The target was a TIGR01841 family phasin from Phyllobacteriaceae.

Target sequence: MMQSFEDTNKLGKEYMDSGLTSAAALSKGFQAIAVETTEFSKKSFETATAAVEKLVAAKSLDTAIEVQSDYAKQAYEAFVAEATKLSDLYADLVKDAYKPFESVVSKTV

Starting minibinder sequence: SLPPGSPGWSRYLRNLRRRLRRLRKLKEIAINEGPNVIDEIRVIIARIEAARDGDGVEEVAELIEAVAARRRRRRARIRELLREIAAD

Computed backbone of the complex, before any changes:
């Protein structure tokens, strides 16, 4: 308590610096998610477009069923892979946003 | 029935071709609008990092609000494009 003003001011600056570093980490994490979702959207429209083109060209019901079955399998596998990537990106976002505060918290113990 | 040449088959093909046209338009929207969002986030990151080097936090807040306003306008434009596609 005898040096509480200087100690409080120093701790306040460390919280500010940690907060700015955390904001940068959050923004970088959101950018990675935006890149991933944009690329997944482009690929998804390309895959769906190719499937519809095959359906327009189909000359039998058996061919049309096969095209739809292949598309459904491909779309499901791509969605599961995307969900996994996004889960990993979110986990990294949370970890990186908290990491700057770890040293500040240990100093206040 | 759905043999080639029937009225049902013709209707089926027309619906597929309409879907294909709509998918191509949606892809163009994603290609044109996705990079804009990514670039806006890059600018925010650079400004936050500059604020850690001594620049004012007020400038970061102003930038974030300006980016948010541009994104609201962009979302409104995208909604209009989507309505036009649905009417097609």
């Amino acid at each position: 308590m005898m040096q509480s003003f200087e100690d409080t001011n120093k701790l306040g600056k460390e919280y500010m610096d940690s907060g700015l570093t955390s904001a940068a980490a959050l923004s970088k994490g959101f950018q990675a998610i935006a890149v991933e979702t944009t690329e997944f959207s482009k690929k998804s429209f390309e895959t769906a477009t190719a499937a519809v083109e095959k359906l327009v060209a189909a000359k039998s019901l058996d061919t049309a069923i096969e095209v739809q079955s292949d598309y459904a399998k491909q779309a499901y596998e791509a969605f599961v892979a995307e969900a996994t990537k996004l889960s990993d990106l979110y986990a990294d976002l949370v970890k990186d946003a908290y990491k700057p505060f770890e040293s500040v918290v240990s100093k206040t113990v | 029935s759905l043999p080639p040449g029937s009225p049902g088959w013709s209707r089926y093909l027309r619906n597929l071709r309409r879907r294909l046209r709509r998918l191509r338009k949606l892809k163009e929207i994603a290609i044109n609008e996705g990079p804009n969002v990514i670039d806006e986030i890059r600018v925010i990151i650079a400004r936050i990092e500059a604020a850690r080097d001594g620049d004012g936090v007020e400038e970061v807040a102003e930038l974030i609000e300006a980016v948010a306003a541009r994104r609201r306008r962009r979302r409104a434009r995208i909604r209009e494009l989507l309505r036009e596609i649905a009417a097609d």

All structures and outcomes described here were predicted by computation, and none was measured in an experiment.

## Candidate 1: L13K

L13K put lysine in the binder's first helix, where Leu13 only grazed target Val56. With L13K in place, predicted binding rose, and this candidate became the working design.

Lys13 rested against Val56 and hydrogen-bonded to the target backbone at Val56 and Ala58. Lysine probably suited this spot because its amine could reach backbone carbonyls where the target helix gave way to a loop.

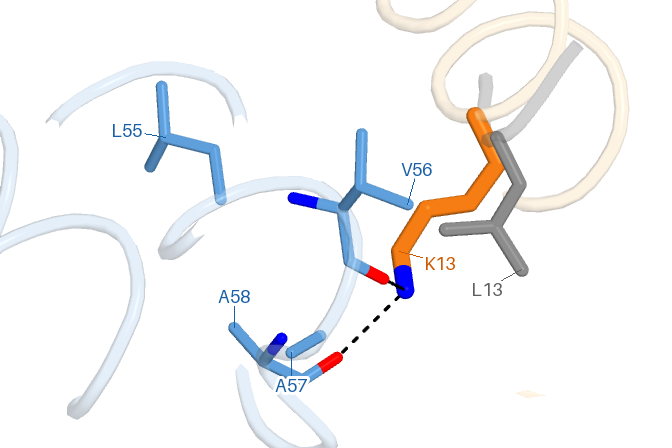
L13K beside target Leu55, Val56, Ala57 and Ala58, with the old side chain in gray, the new one in orange and target residues in blue. These views use one predicted model apiece and draw its polar contacts as dashes; some don't hold up in repeat predictions, and the text doesn't count them.

## Candidate 2: K13R, L16I, I45M

These edits replaced the backbone-binding Lys13, along with Leu16, which touched target Leu55 and Val56, and Ile45, which touched target Ser27, Lys28 and Gln31. The predicted binding outlook was strongly negative, and the working design stayed unchanged.

The binder could not be placed reliably on the target, leaving no new contacts to interpret. Each swap preserved charge or hydrophobicity, so side-chain shape may have mattered at one or more of these sites.

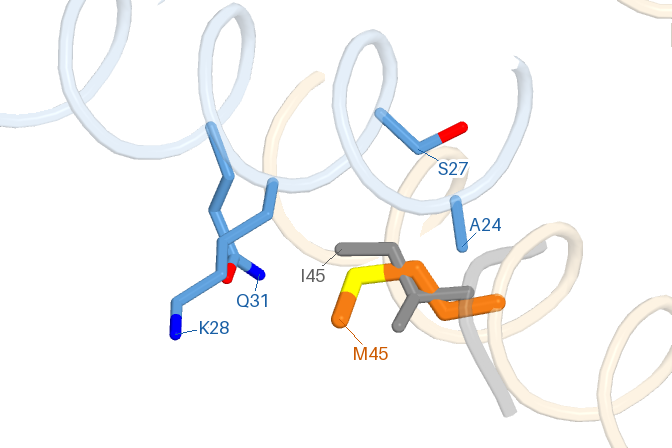
I45M with target Ala24, Ser27, Lys28 and Gln31.

## Candidate 3: L16I, V37T, I45N

Binder Leu16 and Ile45, with the contacts just described, were edited together with Val37, which brushed target Ala34. Predicted affinity diminished versus the working design, and the edits were dropped.

The modelled placement was again uncertain. Both this candidate and the previous one carried L16I and removed Ile45, which cast suspicion on those changes without separating their effects.

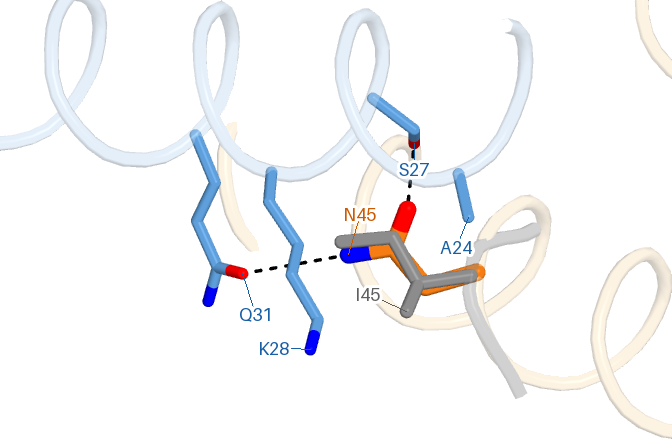
I45N with target Ala24, Ser27, Lys28 and Gln31.

## Candidate 4: L26Y, E65A

Binder Leu26 lay against target Phe45, while Glu65, in the binder's second helix, had no stable contact with the target. Together, L26Y and E65A made computed binding little different, and neither was kept at this stage.

Tyr26 met Phe45 as leucine had, and Ala65 stayed out of contact. The larger ring apparently fitted, but it found no new partner.

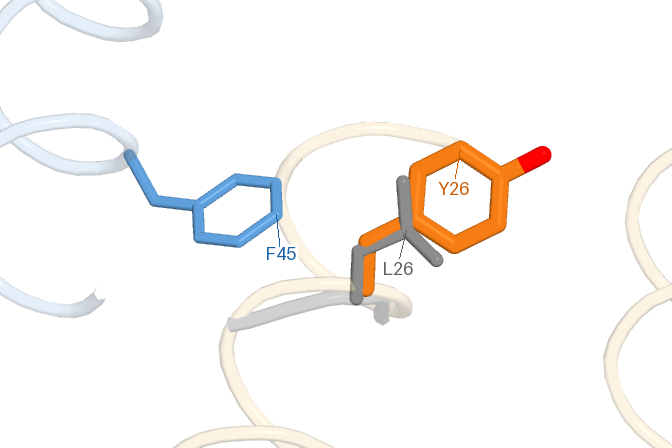
L26Y next to target Phe45.

## Candidate 5: I31V

I31V shortened binder Ile31, a first-helix residue with no persistent target contact in the working design. With I31V in place, predicted binding fell, so the candidate was set aside.

Val31 did touch target Lys42. Elsewhere, however, binder Leu23 lost target Phe45, binder Ile41 lost target Ser27, and the salt bridge from binder Lys27 to target Glu46 disappeared. Removing one carbon may have shifted how the whole helix sat.

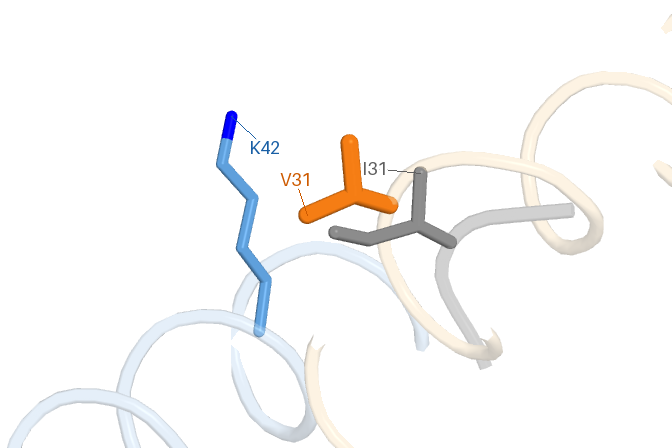
I31V next to target Lys42.

## Candidate 6: R19E, L20T, V57E

Binder Leu20 nestled among target Thr49, Val52 and Glu53. Binder Arg19 only skimmed target Val52, as second-helix Val57 did target Met16 and Leu20. The computed binding outlook for the three edits was strongly negative, and they were discarded.

No dependable bound arrangement emerged. Threonine may have been too small and polar to replace leucine, and the glutamates brought charge near hydrophobic target residues, but these possible costs could not be separated.

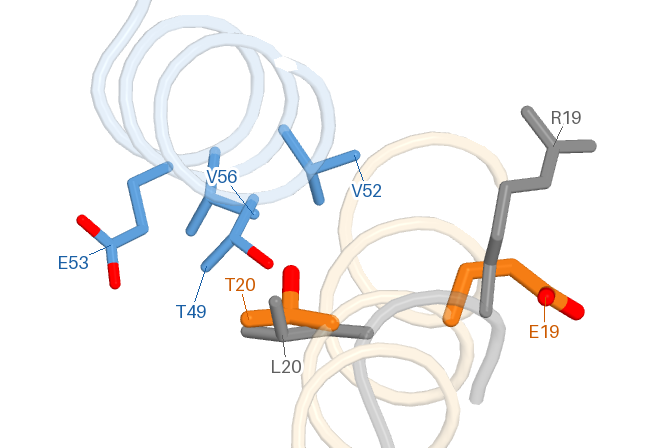
L20T and R19E with target Thr49, Val52, Glu53 and Val56.

## Candidate 7: R17G, R24K, E49Q

Binder Arg17 leaned on target Val56, while binder Arg24 and Glu49 formed salt bridges with target Glu53 and Lys28, respectively. After the three edits, modelled affinity was lower than in the working design, which was retained.

Gly17 and Lys24 held no stable contacts, and Gln49 scarcely reached Lys28. Binder Ile38 and Ile48 also lost packing against target Gln31 and Leu20, and binder Arg52 lost its hydrogen bond to target Thr21. Losing both salt bridges plausibly contributed, as might glycine's tendency to loosen a helix.

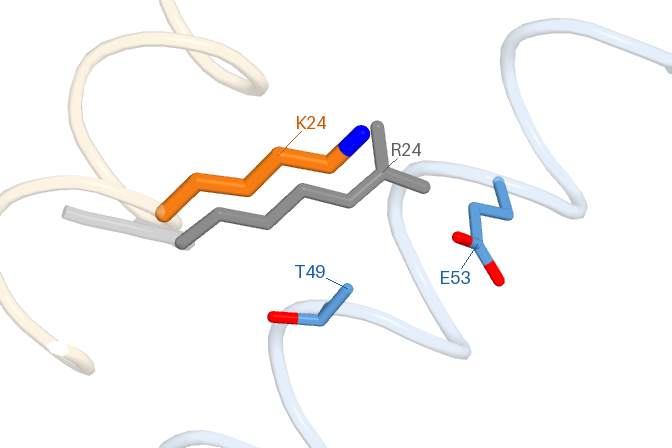
R24K with target Thr49 and Glu53.

## Candidate 8: L63A

L63A trimmed Leu63, a residue in the binder's second helix with no regular partner on the target. The edit made predicted binding essentially no different and was not carried forward.

Ala63 was likewise out of contact. Binder Ile41 lost its packing against target Phe30, apparently at little cost.

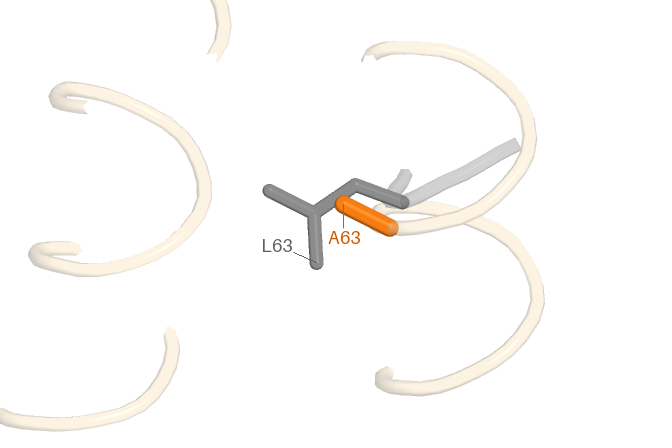
L63A, with no target residue near enough to be drawn.

## Candidate 9: L23W

L23W enlarged binder Leu23, which fitted among target Phe45, Ala48 and Val52. With tryptophan in place, modelled binding fell, and leucine stayed.

Trp23 kept Phe45 and Ala48 but lost Val52. Although binder Val57 gained target Leu20, binder Leu20 lost target Glu53, and binder Lys27 lost its salt bridge to target Glu46. The indole was probably too bulky to fit without displacing its neighbors.

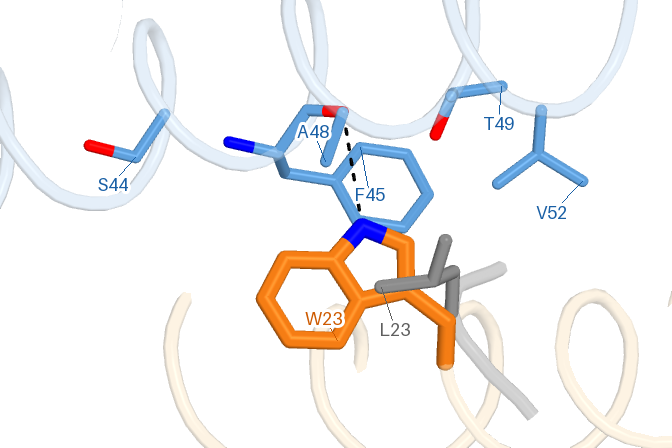
L23W with target Ser44, Phe45, Ala48, Thr49 and Val52.

## Candidate 10: L26Y, I31V, I41F

Binder Leu26 touched target Phe45, binder Ile31 lacked a stable partner, and binder Ile41 lay across target Ser27, Phe30 and Gln31. The predicted binding outlook was positive, and all three edits entered the working design.

Tyr26 and Phe41 kept their predecessors' partners, and Val31 reached target Lys42. Phenylalanine may have covered the surface beside Phe30 more fully, but I41F was never tried alone, so the gain belonged to the combination. I31V had lowered predicted binding by itself, a reminder that an edit unfavorable alone can be part of a favorable set.

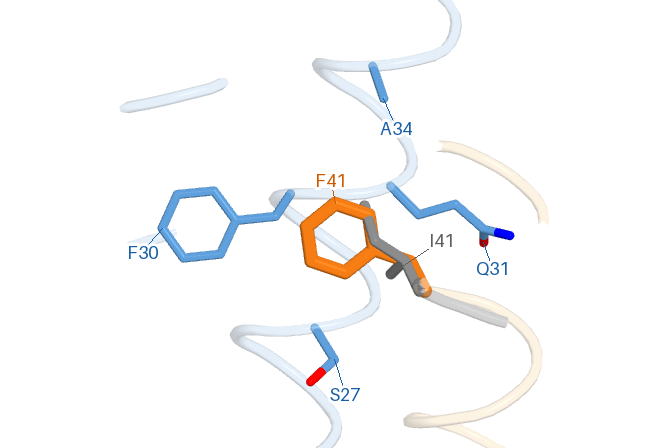
I41F with target Ser27, Phe30, Gln31 and Ala34.

## Candidate 11: R24H, F41Q, E49Y

These edits replaced binder Arg24 and Glu49, the salt-bridge partners of target Glu53 and Lys28, and binder Phe41, which covered target Ser27, Phe30 and Gln31. Expected affinity diminished sharply versus the working design, and none was adopted.

His24 touched target Phe45. Gln41 kept Phe30 and Gln31 and hydrogen-bonded to the Ser27 backbone, while Tyr49 met target Ala24 and Lys28, hydrogen-bonding to the latter. Binder Val31 gained target Ser41, but binder Arg17, Leu23 and Lys27 lost packing against target Val56, Val52 and Glu46, respectively. The new hydrogen bonds seemingly could not make up for the lost charge pairs and packing.

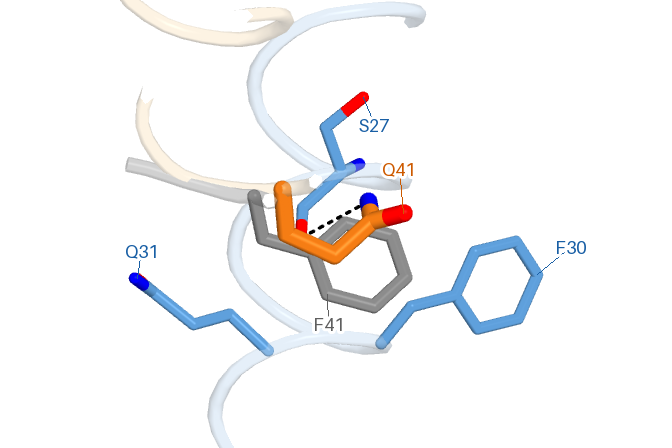
F41Q with target Ser27, Phe30 and Gln31.

## Candidate 12: Y12M, F41E, I45K

Binder Tyr12 hydrogen-bonded to target Gln68, and binder Phe41 and Ile45 together covered target Ser27, Lys28, Phe30 and Gln31. The three edits made predicted binding much weaker and were rejected.

The complex was too uncertain to yield contacts. Possible causes included losing the tyrosine hydroxyl, burying glutamate against Phe30 and placing lysine beside the like-charged Lys28.

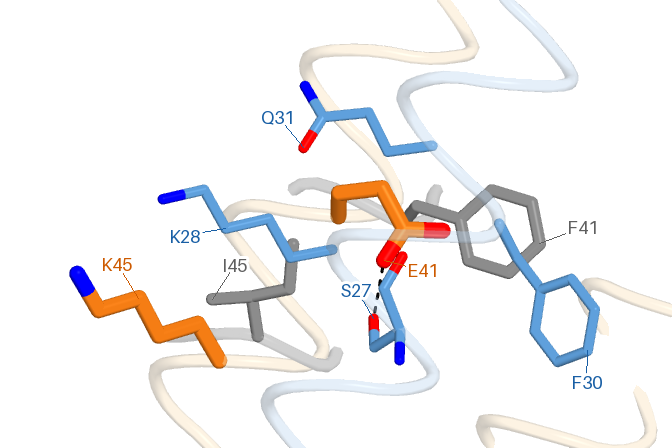
F41E and I45K with target Ser27, Lys28, Phe30 and Gln31.

## Candidate 13: E40D

E40D shortened binder Glu40, a first-helix residue that did not consistently touch the target. With E40D in place, computed binding stayed about level, and glutamate was kept.

Asp40 found no partner either. Preserving the charge outside the contact surface presumably changed little for the target.

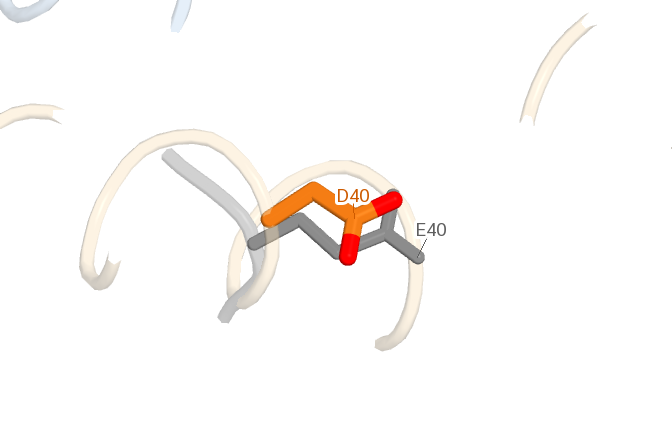
E40D, with no target residue close enough to appear.

## Candidate 14: R19L

R19L replaced binder Arg19, which by now had no lasting target contact. The modelled binding outlook was positive, and the edit joined the working design.

Leu19 settled against target Val52, and binder Leu16, a helical turn away, gained the same partner. Exchanging a flexible, charged side chain for leucine probably extended the hydrophobic cluster around that valine.

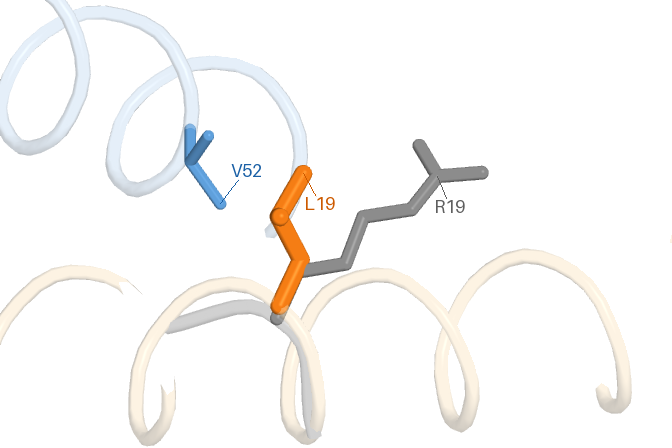
R19L next to target Val52.

## Candidate 15: P3H, S10R, P35R

Pro3 lay in a binder loop, and Ser10 and Pro35 in its first helix, all without stable target contacts. Predicted affinity improved over the working design, and all three edits were carried forward.

None of the new residues engaged the target, so contacts did not explain the gain. Removing a helical proline or adding positive charge might have helped, but neither was tested separately.

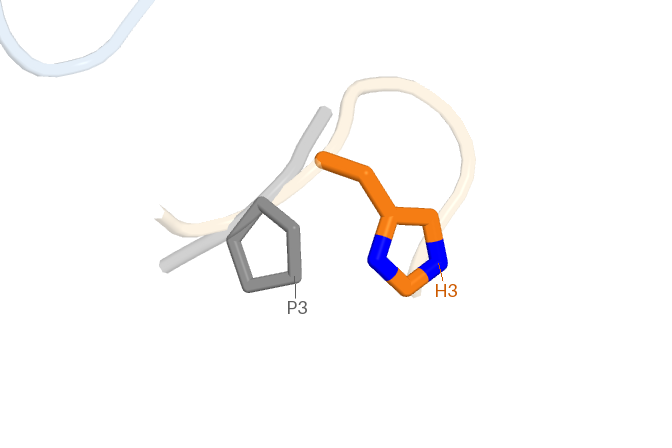
P3H, with no target residue within drawing distance.

## Candidate 16: R47E, R52E

These edits reversed two charges in the binder's first helix. Arg47 had no stable target partner, whereas Arg52 touched target Leu20 and Thr21 and hydrogen-bonded to the latter. The pair made predicted binding stronger, and this candidate became the working design.

Neither glutamate held a target contact, so direct interactions offered no explanation. A change in charge balance may have outweighed the loss of Arg52's contacts.

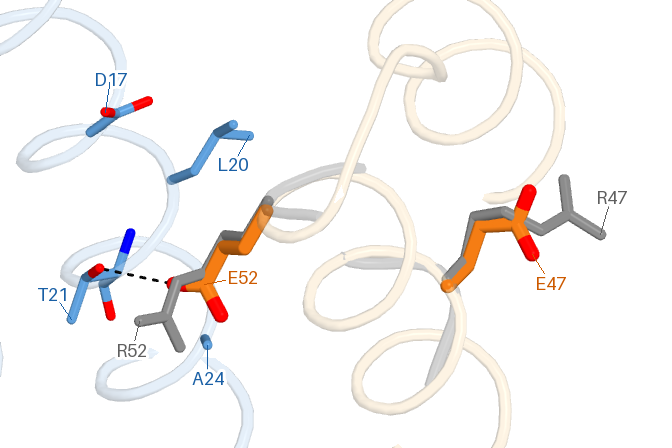
R52E and R47E with target Asp17, Leu20, Thr21 and Ala24.

## The design and its interface

Candidate 16 was the best overall, carrying P3H, S10R, L13K, R19L, L26Y, I31V, P35R, I41F, R47E and R52E. It was predicted to bind far better than the starting design, and its interface was modelled with confidence.

Final sequence: SLHPGSPGWRRYKRNLRRLLRRLRKYKEIAVNEGRNVIDEFRVIIAEIEAAEDGDGVEEVAELIEAVAARRRRRRARIRELLREIAAD

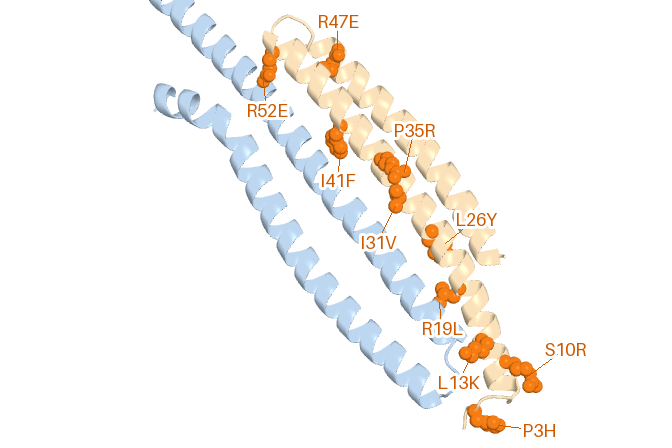
The final complex, with the target in pale blue, the binder in pale orange and side chains that differ from the start as orange spheres.

The predictions favored a long binder helix with a hydrophobic face laid along the target. Leucines at binder positions 16, 19, 20 and 23 surrounded target Val52, while binder Tyr26 and Ala30 met target Phe45. Farther along, binder Ile38, Phe41, Ile45 and Ile48 covered the target from Val35 back to Leu20. Polar anchors accompanied this packing: binder Lys13 bonded to the target backbone, binder Tyr12 bonded to target Gln68, and binder Arg24, Lys27 and Glu49 paired with target Glu53, Glu46 and Lys28, respectively.

Single edits gave the clearest guidance, supporting lysine at binder position 13 and leucine at 19, and arguing against tryptophan at 23 or I31V on its own. Combined edits suggested, less directly, avoiding polar or charged residues at 20, 41 and 45 and keeping the salt bridges at 24 and 49. Overall, the predictions favored hydrophobic side chains sized to fit, bordered by complementary charges.